Interviewer: A valine flanked by glutamates sits on a helix of our target, the transcription elongation factor SPT4 homolog, and a nanobody is designed to cover it.

The target's sequence is MASAPAQIPTSFGHELRACLRCRLVKTYDQFRESGCENCPFFKMDEDHERVVECTTPNFNGIISVMDPARSWAARWLRIGRFVPGCYTLAVSEALPEDLQNLCEEERVQYAPPKRV

The starting nanobody is EVQLVESGGGLVQPGGSLTLSCAASGFAVSDSYMAWYRQAPGKKRELVAGILSSGYTHYADSVKGRFTISRDNAKNSVYLQMNSLRAEDTAVYYCAALVALRDLSGLRKRYWGQGTLVTVSS

In silico complex, binder last:
């Protein structure tokens, strides 16, 4: 279906987090209210624990991507198939193993970050 | 070694108040996600409240407005202030921490206390 843009994060008084799978950046409350638009199978909107497990405050760099399918930067960052939104350039933590298994069960791709 | 020790549970009447404490050792609470969970007889353990390393807090819908999570970094402790208690709040309450240990290659590990019983009864 046509993809609505992800929510745009506000920095006012809220903790920014990045999704450990797709690197979408939103506030904690935005993930809790609407989940990750690229990763509905994480069900972050049902469970505070899922938000904490599937996202990290430890990320580096943010870009705004309004047309990921046509953006050279989005292809280079491997987010071209994701919804428009704000994305981090890198996360330093891996998705927990049981949630990596969930990605395999849902037949979606996950690539852990390279060790620094 | 990581340890979490809960205290402050007990018997309280409906409408009453109680403060739970969780003393942490082996890591800094200021660097970790800290949470309170509870488990009533015959039910799954459920999240009650959490405090992110930034100090941002969140609550289960069933306790919003009645419970407050807080922490004291100098005492390395986390608290749960429970007000307007109801019979359905009766449960064993557990302190939990999600700790990023240096030797875990950036993975976070969850630790649990042994629990403290809260009984809300006339």
């Amino acid at each position: 279906m046509a993809s609505a843009p992800a929510q745009i994060p506000t920095s006012f008084g809220h903790e920014l987090r990045a999704c450990l799978r797709c690197r979408l950046v939103k506030t904690y409350d935005q993930f809790r209210e609407s989940g990750c638009e690229n990763c509905p199978f994480f069900k972050m909107d049902e469970d505070h624990e899922r938000v904490v497990e599937c996202t990290t405050p430890n990320f580096n760099g943010i870009i705004s991507v309004m047309d990921p399918a046509r953006s050279w930067a989005a292809r280079w960052l491997r987010i071209g198939r994701f919804v428009p939104g704000c994305y981090t350039l890198a996360v330093s933590e891996a998705l927990p193993e049981d949630l990596q298994n969930l990605c395999e069960e849902e037949r979606v791709q996950y690539a852990p970050p390279k060790r620094v | 070694e990581v340890q979490l020790v809960e205290s402050g549970g007990g018997l309280v009447q409906p409408g009453g108040s109680l403060t739970l404490s969780c003393a942490a050792s082996g890591f800094a609470v200021s660097d970790s996600y800290m949470a309170w969970y509870r488990q009533a007889p015959g039910k799954k353990r459920e999240l009650v409240a959490g405090i992110l390393s930034s100090g941002y807090t969140h609550y289960a819908d069933s306790v919003k407005g009645r419970f407050t999570i807080s922490r004291d970094n100098a005492k390395n402790s986390v608290y749960l202030q429970m007000n307007s208690l109801r019979a359905e709040d009766t449960a064993v309450y557990y302190c939990a921490a999600l700790v990023a240990l240096r030797d875990l290659s950036g993975l976070r590990k969850r630790y649990w206390g042994q629990g403290t019983l809260v009984t809300v009864s006339s």

How should we read the mutants?

Designer: The structures and outcomes are a model's predictions, plausible but untested by experiment. Mutations are all in the binder, and each mutant is built on and compared with the current lead. Numbering runs sequentially along each chain, without an antibody scheme.

Interviewer: Suppose someone changes leucine 98 to tryptophan in CDR3. Is that an upgrade?

Designer: No, a large predicted downgrade. Leu98 only grazes the target's Val52, yet with tryptophan the binder has no reliable placement. The double ring may simply not fit.

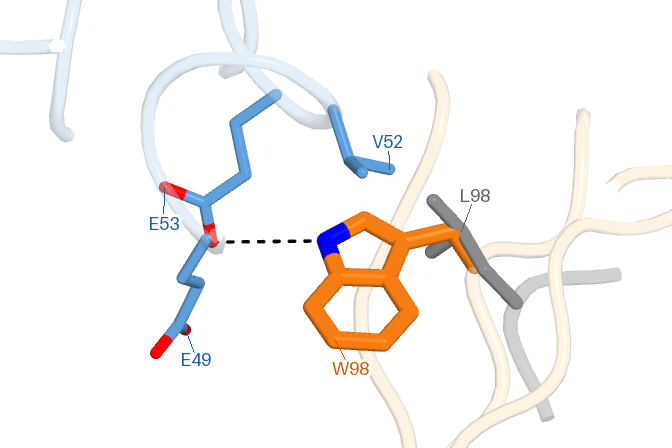
Leucine 98 to tryptophan, with the old side chain gray, the new one orange, and target Glu49, Val52 and Glu53 blue. Throughout, dashed lines are the polar contacts of just the one model drawn; some don't hold up in repeat predictions, and the text doesn't count them.

Interviewer: How does glycine 106 to isoleucine, also in CDR3, rank?

Designer: About level in the predictions, so glycine stays. Glycine brushes target Glu93, while isoleucine rests against Ser92, Glu93, Pro113 and Arg115 and forms a backbone hydrogen bond with Ala94. The contacts don't explain why that brings no gain.

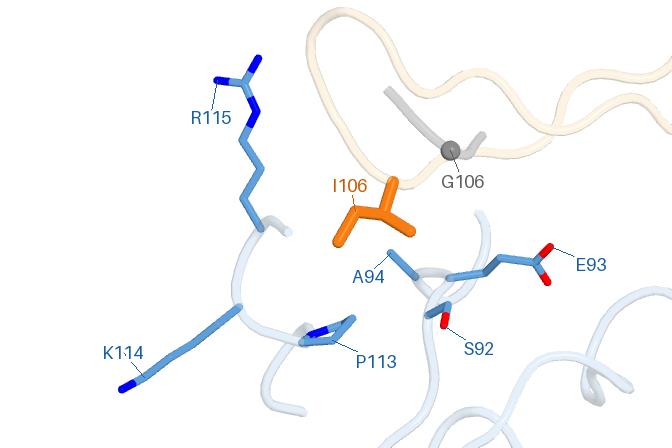
Glycine 106 to isoleucine, with target Ser92, Glu93, Ala94, Pro113 and Arg115.

Interviewer: Does arginine 108 to alanine compromise recognition?

Designer: Yes, predicted recognition suffers badly. This CDR3 arginine hydrogen-bonds to the backbone of target Val52, despite lying near the target's similarly charged Arg17. The mutant has no dependable pose, perhaps because alanine fills too little space.

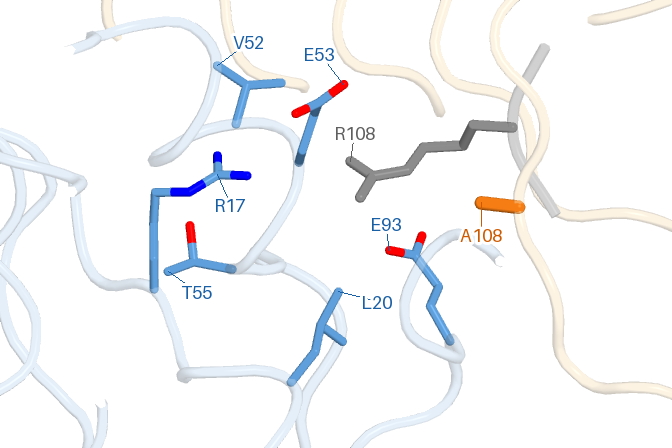
Arginine 108 to alanine, with target Arg17, Val52 and Glu93.

Interviewer: True or false: with serine 105 to tyrosine, the nanobody binds less well.

Designer: False; it is predicted to bind far better, and becomes the current lead. Serine hydrogen-bonds to target Arg115, whereas tyrosine lies against it, as aromatic rings often do with arginine. Binder Leu107 also gains contact with target Glu97, and binder Arg108 with target Ala94 and Pro96, suggesting that CDR3 settles more closely.

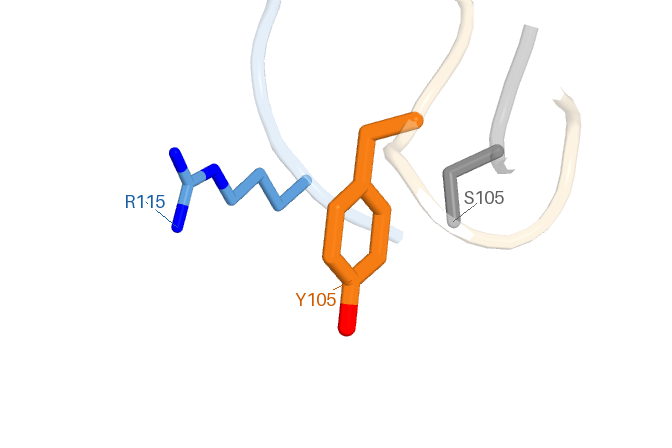
Serine 105 to tyrosine, with target Arg115.

Interviewer: Would tyrosine 56 to phenylalanine, in CDR2, be an upgrade?

Designer: No, more of a wash in the model, and tyrosine remains. The ring keeps touching target His14 but loses Tyr28 and the hydrogen bond to Asp29, so that bond seems dispensable.

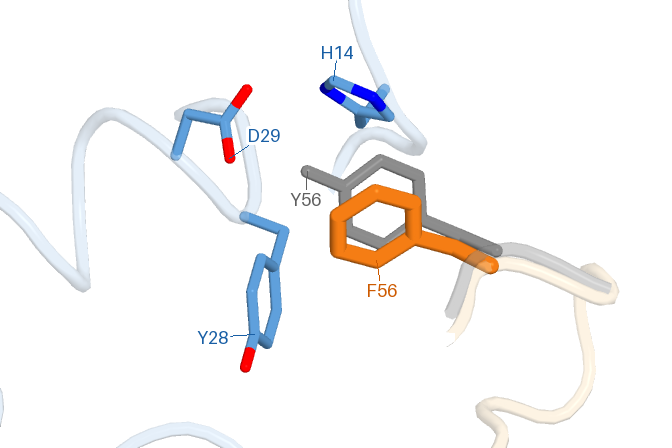
Tyrosine 56 to phenylalanine, with target His14, Tyr28 and Asp29.

Interviewer: Where does leucine 107 to phenylalanine rank against the current lead?

Designer: Far below it in predicted binding. Leucine nestles against target Pro96 and Glu97, while the ring meets Ala94 instead. Binder Leu98 and Ala100 lose their packing too, as though the extra bulk displaces the loop.

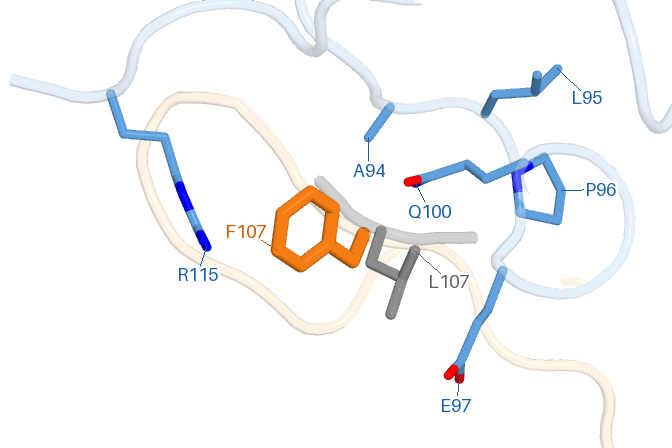
Leucine 107 to phenylalanine, with target Ala94, Pro96 and Glu97.

Interviewer: Does leucine 52 to serine, in CDR2, compromise recognition?

Designer: Yes, severely, the model predicts. Leucine sits against target Glu15 and Tyr28, whereas serine offers just a hydrogen bond to Glu15. Neighbouring binder residues gain contacts, but these apparently cannot replace the lost nonpolar surface.

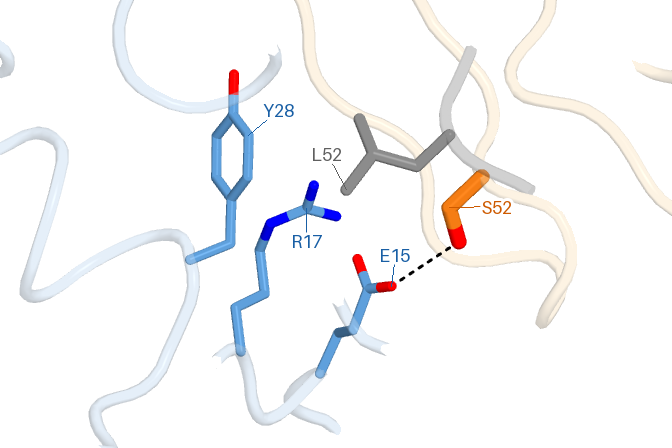
Leucine 52 to serine, with target Glu15 and Tyr28.

Interviewer: True or false: tyrosine 33 to lysine together with histidine 58 to glutamine weakens binding.

Designer: True, expected binding is much weaker. In the current lead, CDR1's Tyr33 touches target Val52 and CDR2's His58 touches target His48. With both rings gone there is no trustworthy pose, and neither mutation can be blamed alone.

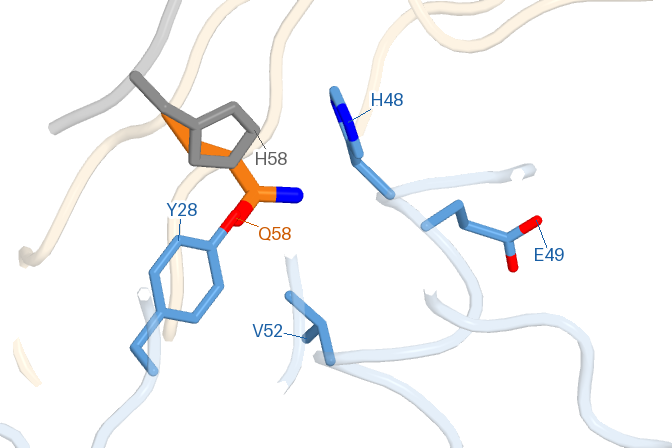
Histidine 58 to glutamine, with target Tyr28, His48 and Val52.

Interviewer: Suppose we change serine 54 to aspartate in CDR2. An upgrade?

Designer: No, a predicted wash, so serine stays. Its hydrogen bond and packing with target Glu15 give way to contact with His14. Aspartate may avoid the like-charged glutamate at little cost.

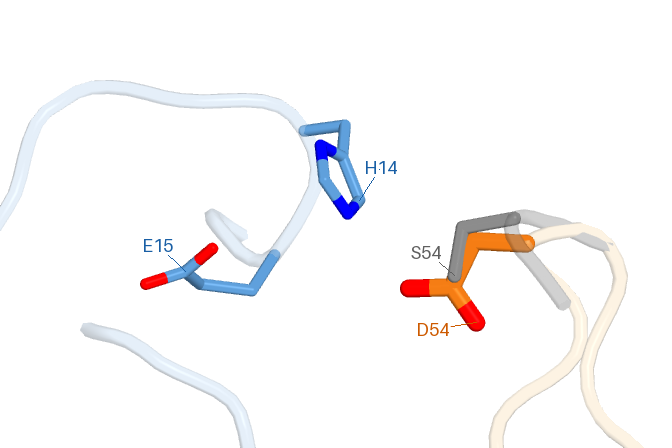
Serine 54 to aspartate, with target His14 and Glu15.

Interviewer: How should leucine 107 to tyrosine be ranked?

Designer: Below the current lead in computed binding. Tyrosine touches target Ala94 and hydrogen-bonds to Gln100, but gives up Pro96 and Glu97. Although binder Tyr105 gains contacts, Leu98 and Ala100 again lose theirs, suggesting that a ring here shifts CDR3.

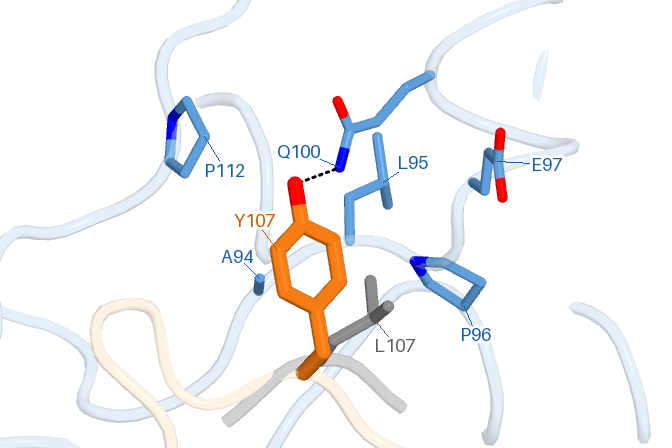
Leucine 107 to tyrosine, with target Ala94, Pro96, Glu97 and Gln100.

Interviewer: Does histidine 58 to leucine compromise recognition?

Designer: No, predicted recognition is essentially unaffected, and the current lead stands. Leucine keeps the contact with target His48 and adds Tyr28, so histidine's polar ring appears unnecessary for packing here.

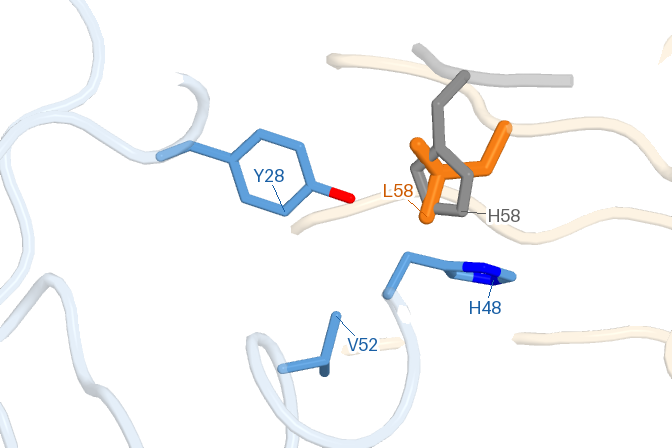
Histidine 58 to leucine, with target Tyr28 and His48.

Interviewer: True or false: with glycine 106 to lysine, binding falls off.

Designer: True, predicted binding falls sharply. The backbone bond to target Ala94 survives, and lysine reaches Ser92. However, binder Leu107 loses target Glu97, and binder Arg108 loses its Glu93 salt bridge and Ala94 backbone bond. Isoleucine is tolerated in the starting design, so lysine's length or charge may be the trouble.

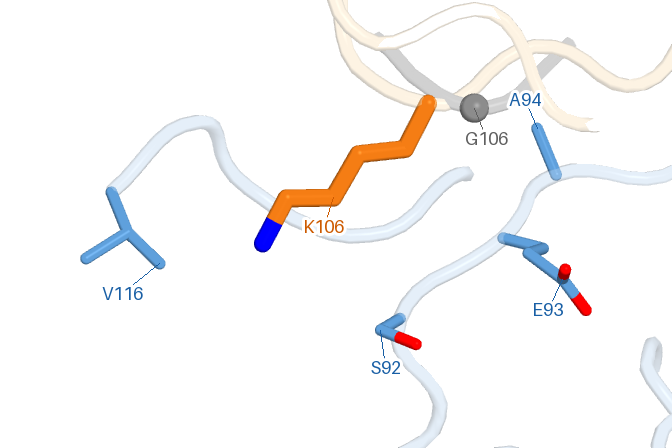
Glycine 106 to lysine, with target Ser92, Glu93 and Ala94.

Interviewer: Would arginine 110 to glutamate, in CDR3, be an upgrade?

Designer: No, a steep downgrade in the model. Arginine forms a salt bridge with target Glu53, and the mutant cannot be placed with confidence. Glutamate is probably repelled by that acidic helix.

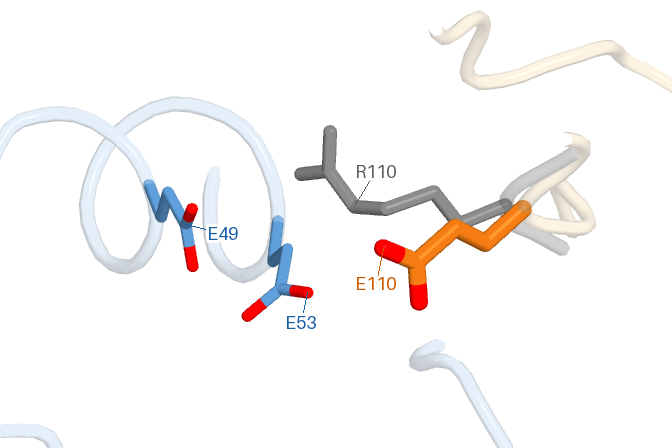
Arginine 110 to glutamate, laid onto the earlier design's pose, with target Glu49 and Glu53.

Interviewer: Where does leucine 98 to tryptophan plus leucine 107 to tyrosine rank?

Designer: Far below the current lead, by prediction. Leu98 ordinarily contacts target Val52 and Glu53, and Leu107 contacts target Pro96 and Glu97. No convincing pose emerges with both enlarged, consistent with each mutation's cost alone.

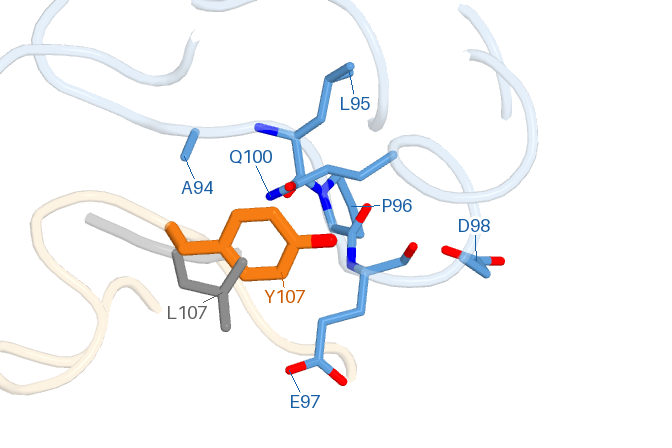
Leucine 107 to tyrosine, laid onto the earlier design's pose, with target Pro96 and Glu97.

Interviewer: Does arginine 108 to lysine compromise recognition?

Designer: No, predicted recognition improves, making this the current lead. Lysine keeps the salt bridge to target Glu93, the packing on Pro96, and bonds to the Val52, Thr55 and Ala94 backbones. It sheds the Glu53 bond and packing with Leu20 and Ala94, and remains near Arg17. Those contacts don't readily explain the gain.

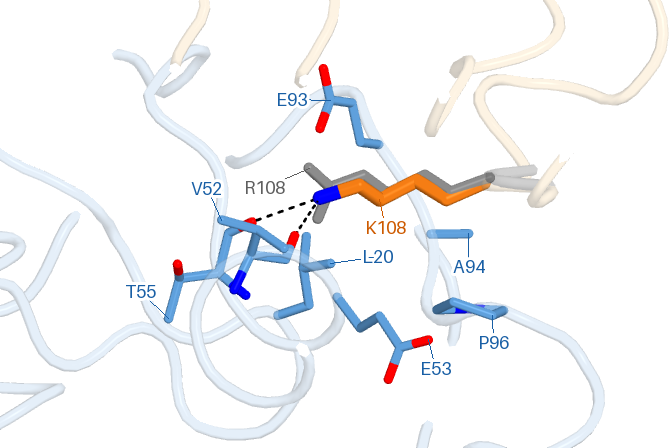
Arginine 108 to lysine, with target Val52, Thr55, Glu93 and Pro96.

Interviewer: True or false: leucine 107 to isoleucine with lysine 108 to histidine binds less well.

Designer: True, far less well in the model. The original pair touches the target from Glu93 to Glu97, while the mutant has no reliable pose. Isoleucine's branching or histidine's rigid ring might fit poorly, but their effects cannot be separated.

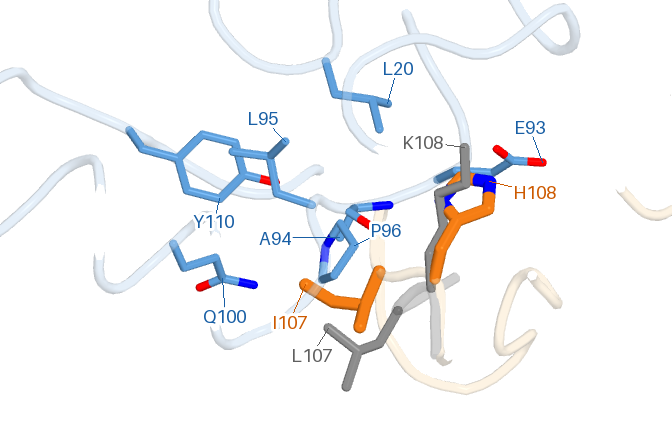
Leucine 107 to isoleucine and lysine 108 to histidine, laid onto the earlier design's pose, with target Glu93, Ala94 and Pro96.

Interviewer: Suppose someone combines histidine 58 to tyrosine with lysine 108 to leucine. Is that an upgrade?

Designer: Yes, a predicted upgrade, and both are kept. Tyrosine, like histidine, lies against target His48, which binder Tyr33 now also touches and hydrogen-bonds. Leucine forgoes lysine's side-chain bonds but retains packing with target Glu93 and Pro96 and the Ala94 backbone bond. Removing positive charge near target Arg17 may help, though neither mutation earns the credit alone.

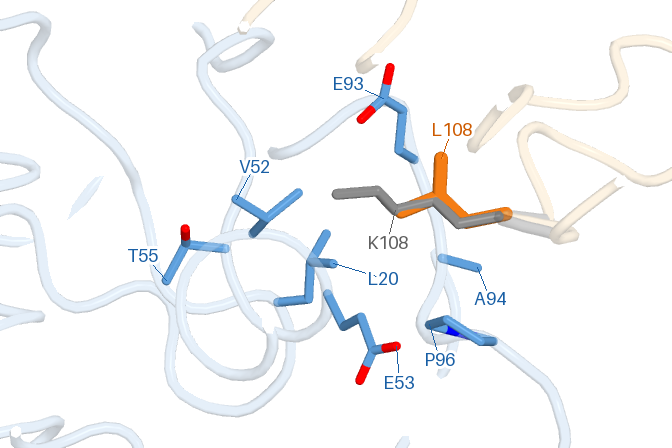
Lysine 108 to leucine, with target Glu93, Ala94 and Pro96.

Interviewer: Which design ranks highest overall?

Designer: That one, carrying histidine 58 to tyrosine, serine 105 to tyrosine and arginine 108 to leucine. It is predicted to bind far better than the start, with a confidently modelled interface.

Its sequence is EVQLVESGGGLVQPGGSLTLSCAASGFAVSDSYMAWYRQAPGKKRELVAGILSSGYTYYADSVKGRFTISRDNAKNSVYLQMNSLRAEDTAVYYCAALVALRDLYGLLKRYWGQGTLVTVSS

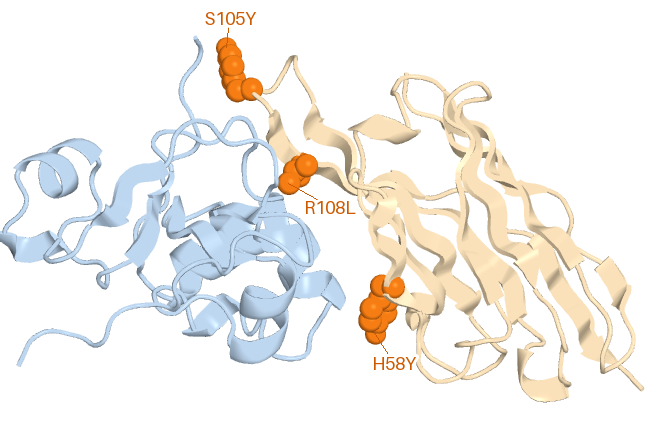
The whole final complex, with the target pale blue, the binder pale orange, and side chains that differ from the start as orange spheres.

Interviewer: So what does this target want from a binder?

Designer: The predictions favor a closely fitted CDR3: Tyr105 against target Arg115, Leu98 against Val52 and Glu53, Leu107 against Pro96 and Glu97, and a positive Arg110 paired with Glu53. Binder position 108 seems to need enough side chain to reach target Glu93 and Pro96, whether lysine or, alongside Tyr58, leucine. In CDR2 they favor nonpolar Leu52 against target Tyr28, while binder positions 54, 56 and 58 allow some variation. They disfavor aromatic bulk at binder positions 98 and 107, lysine at 106, negative charge at 110, and very small side chains at 52 and 108.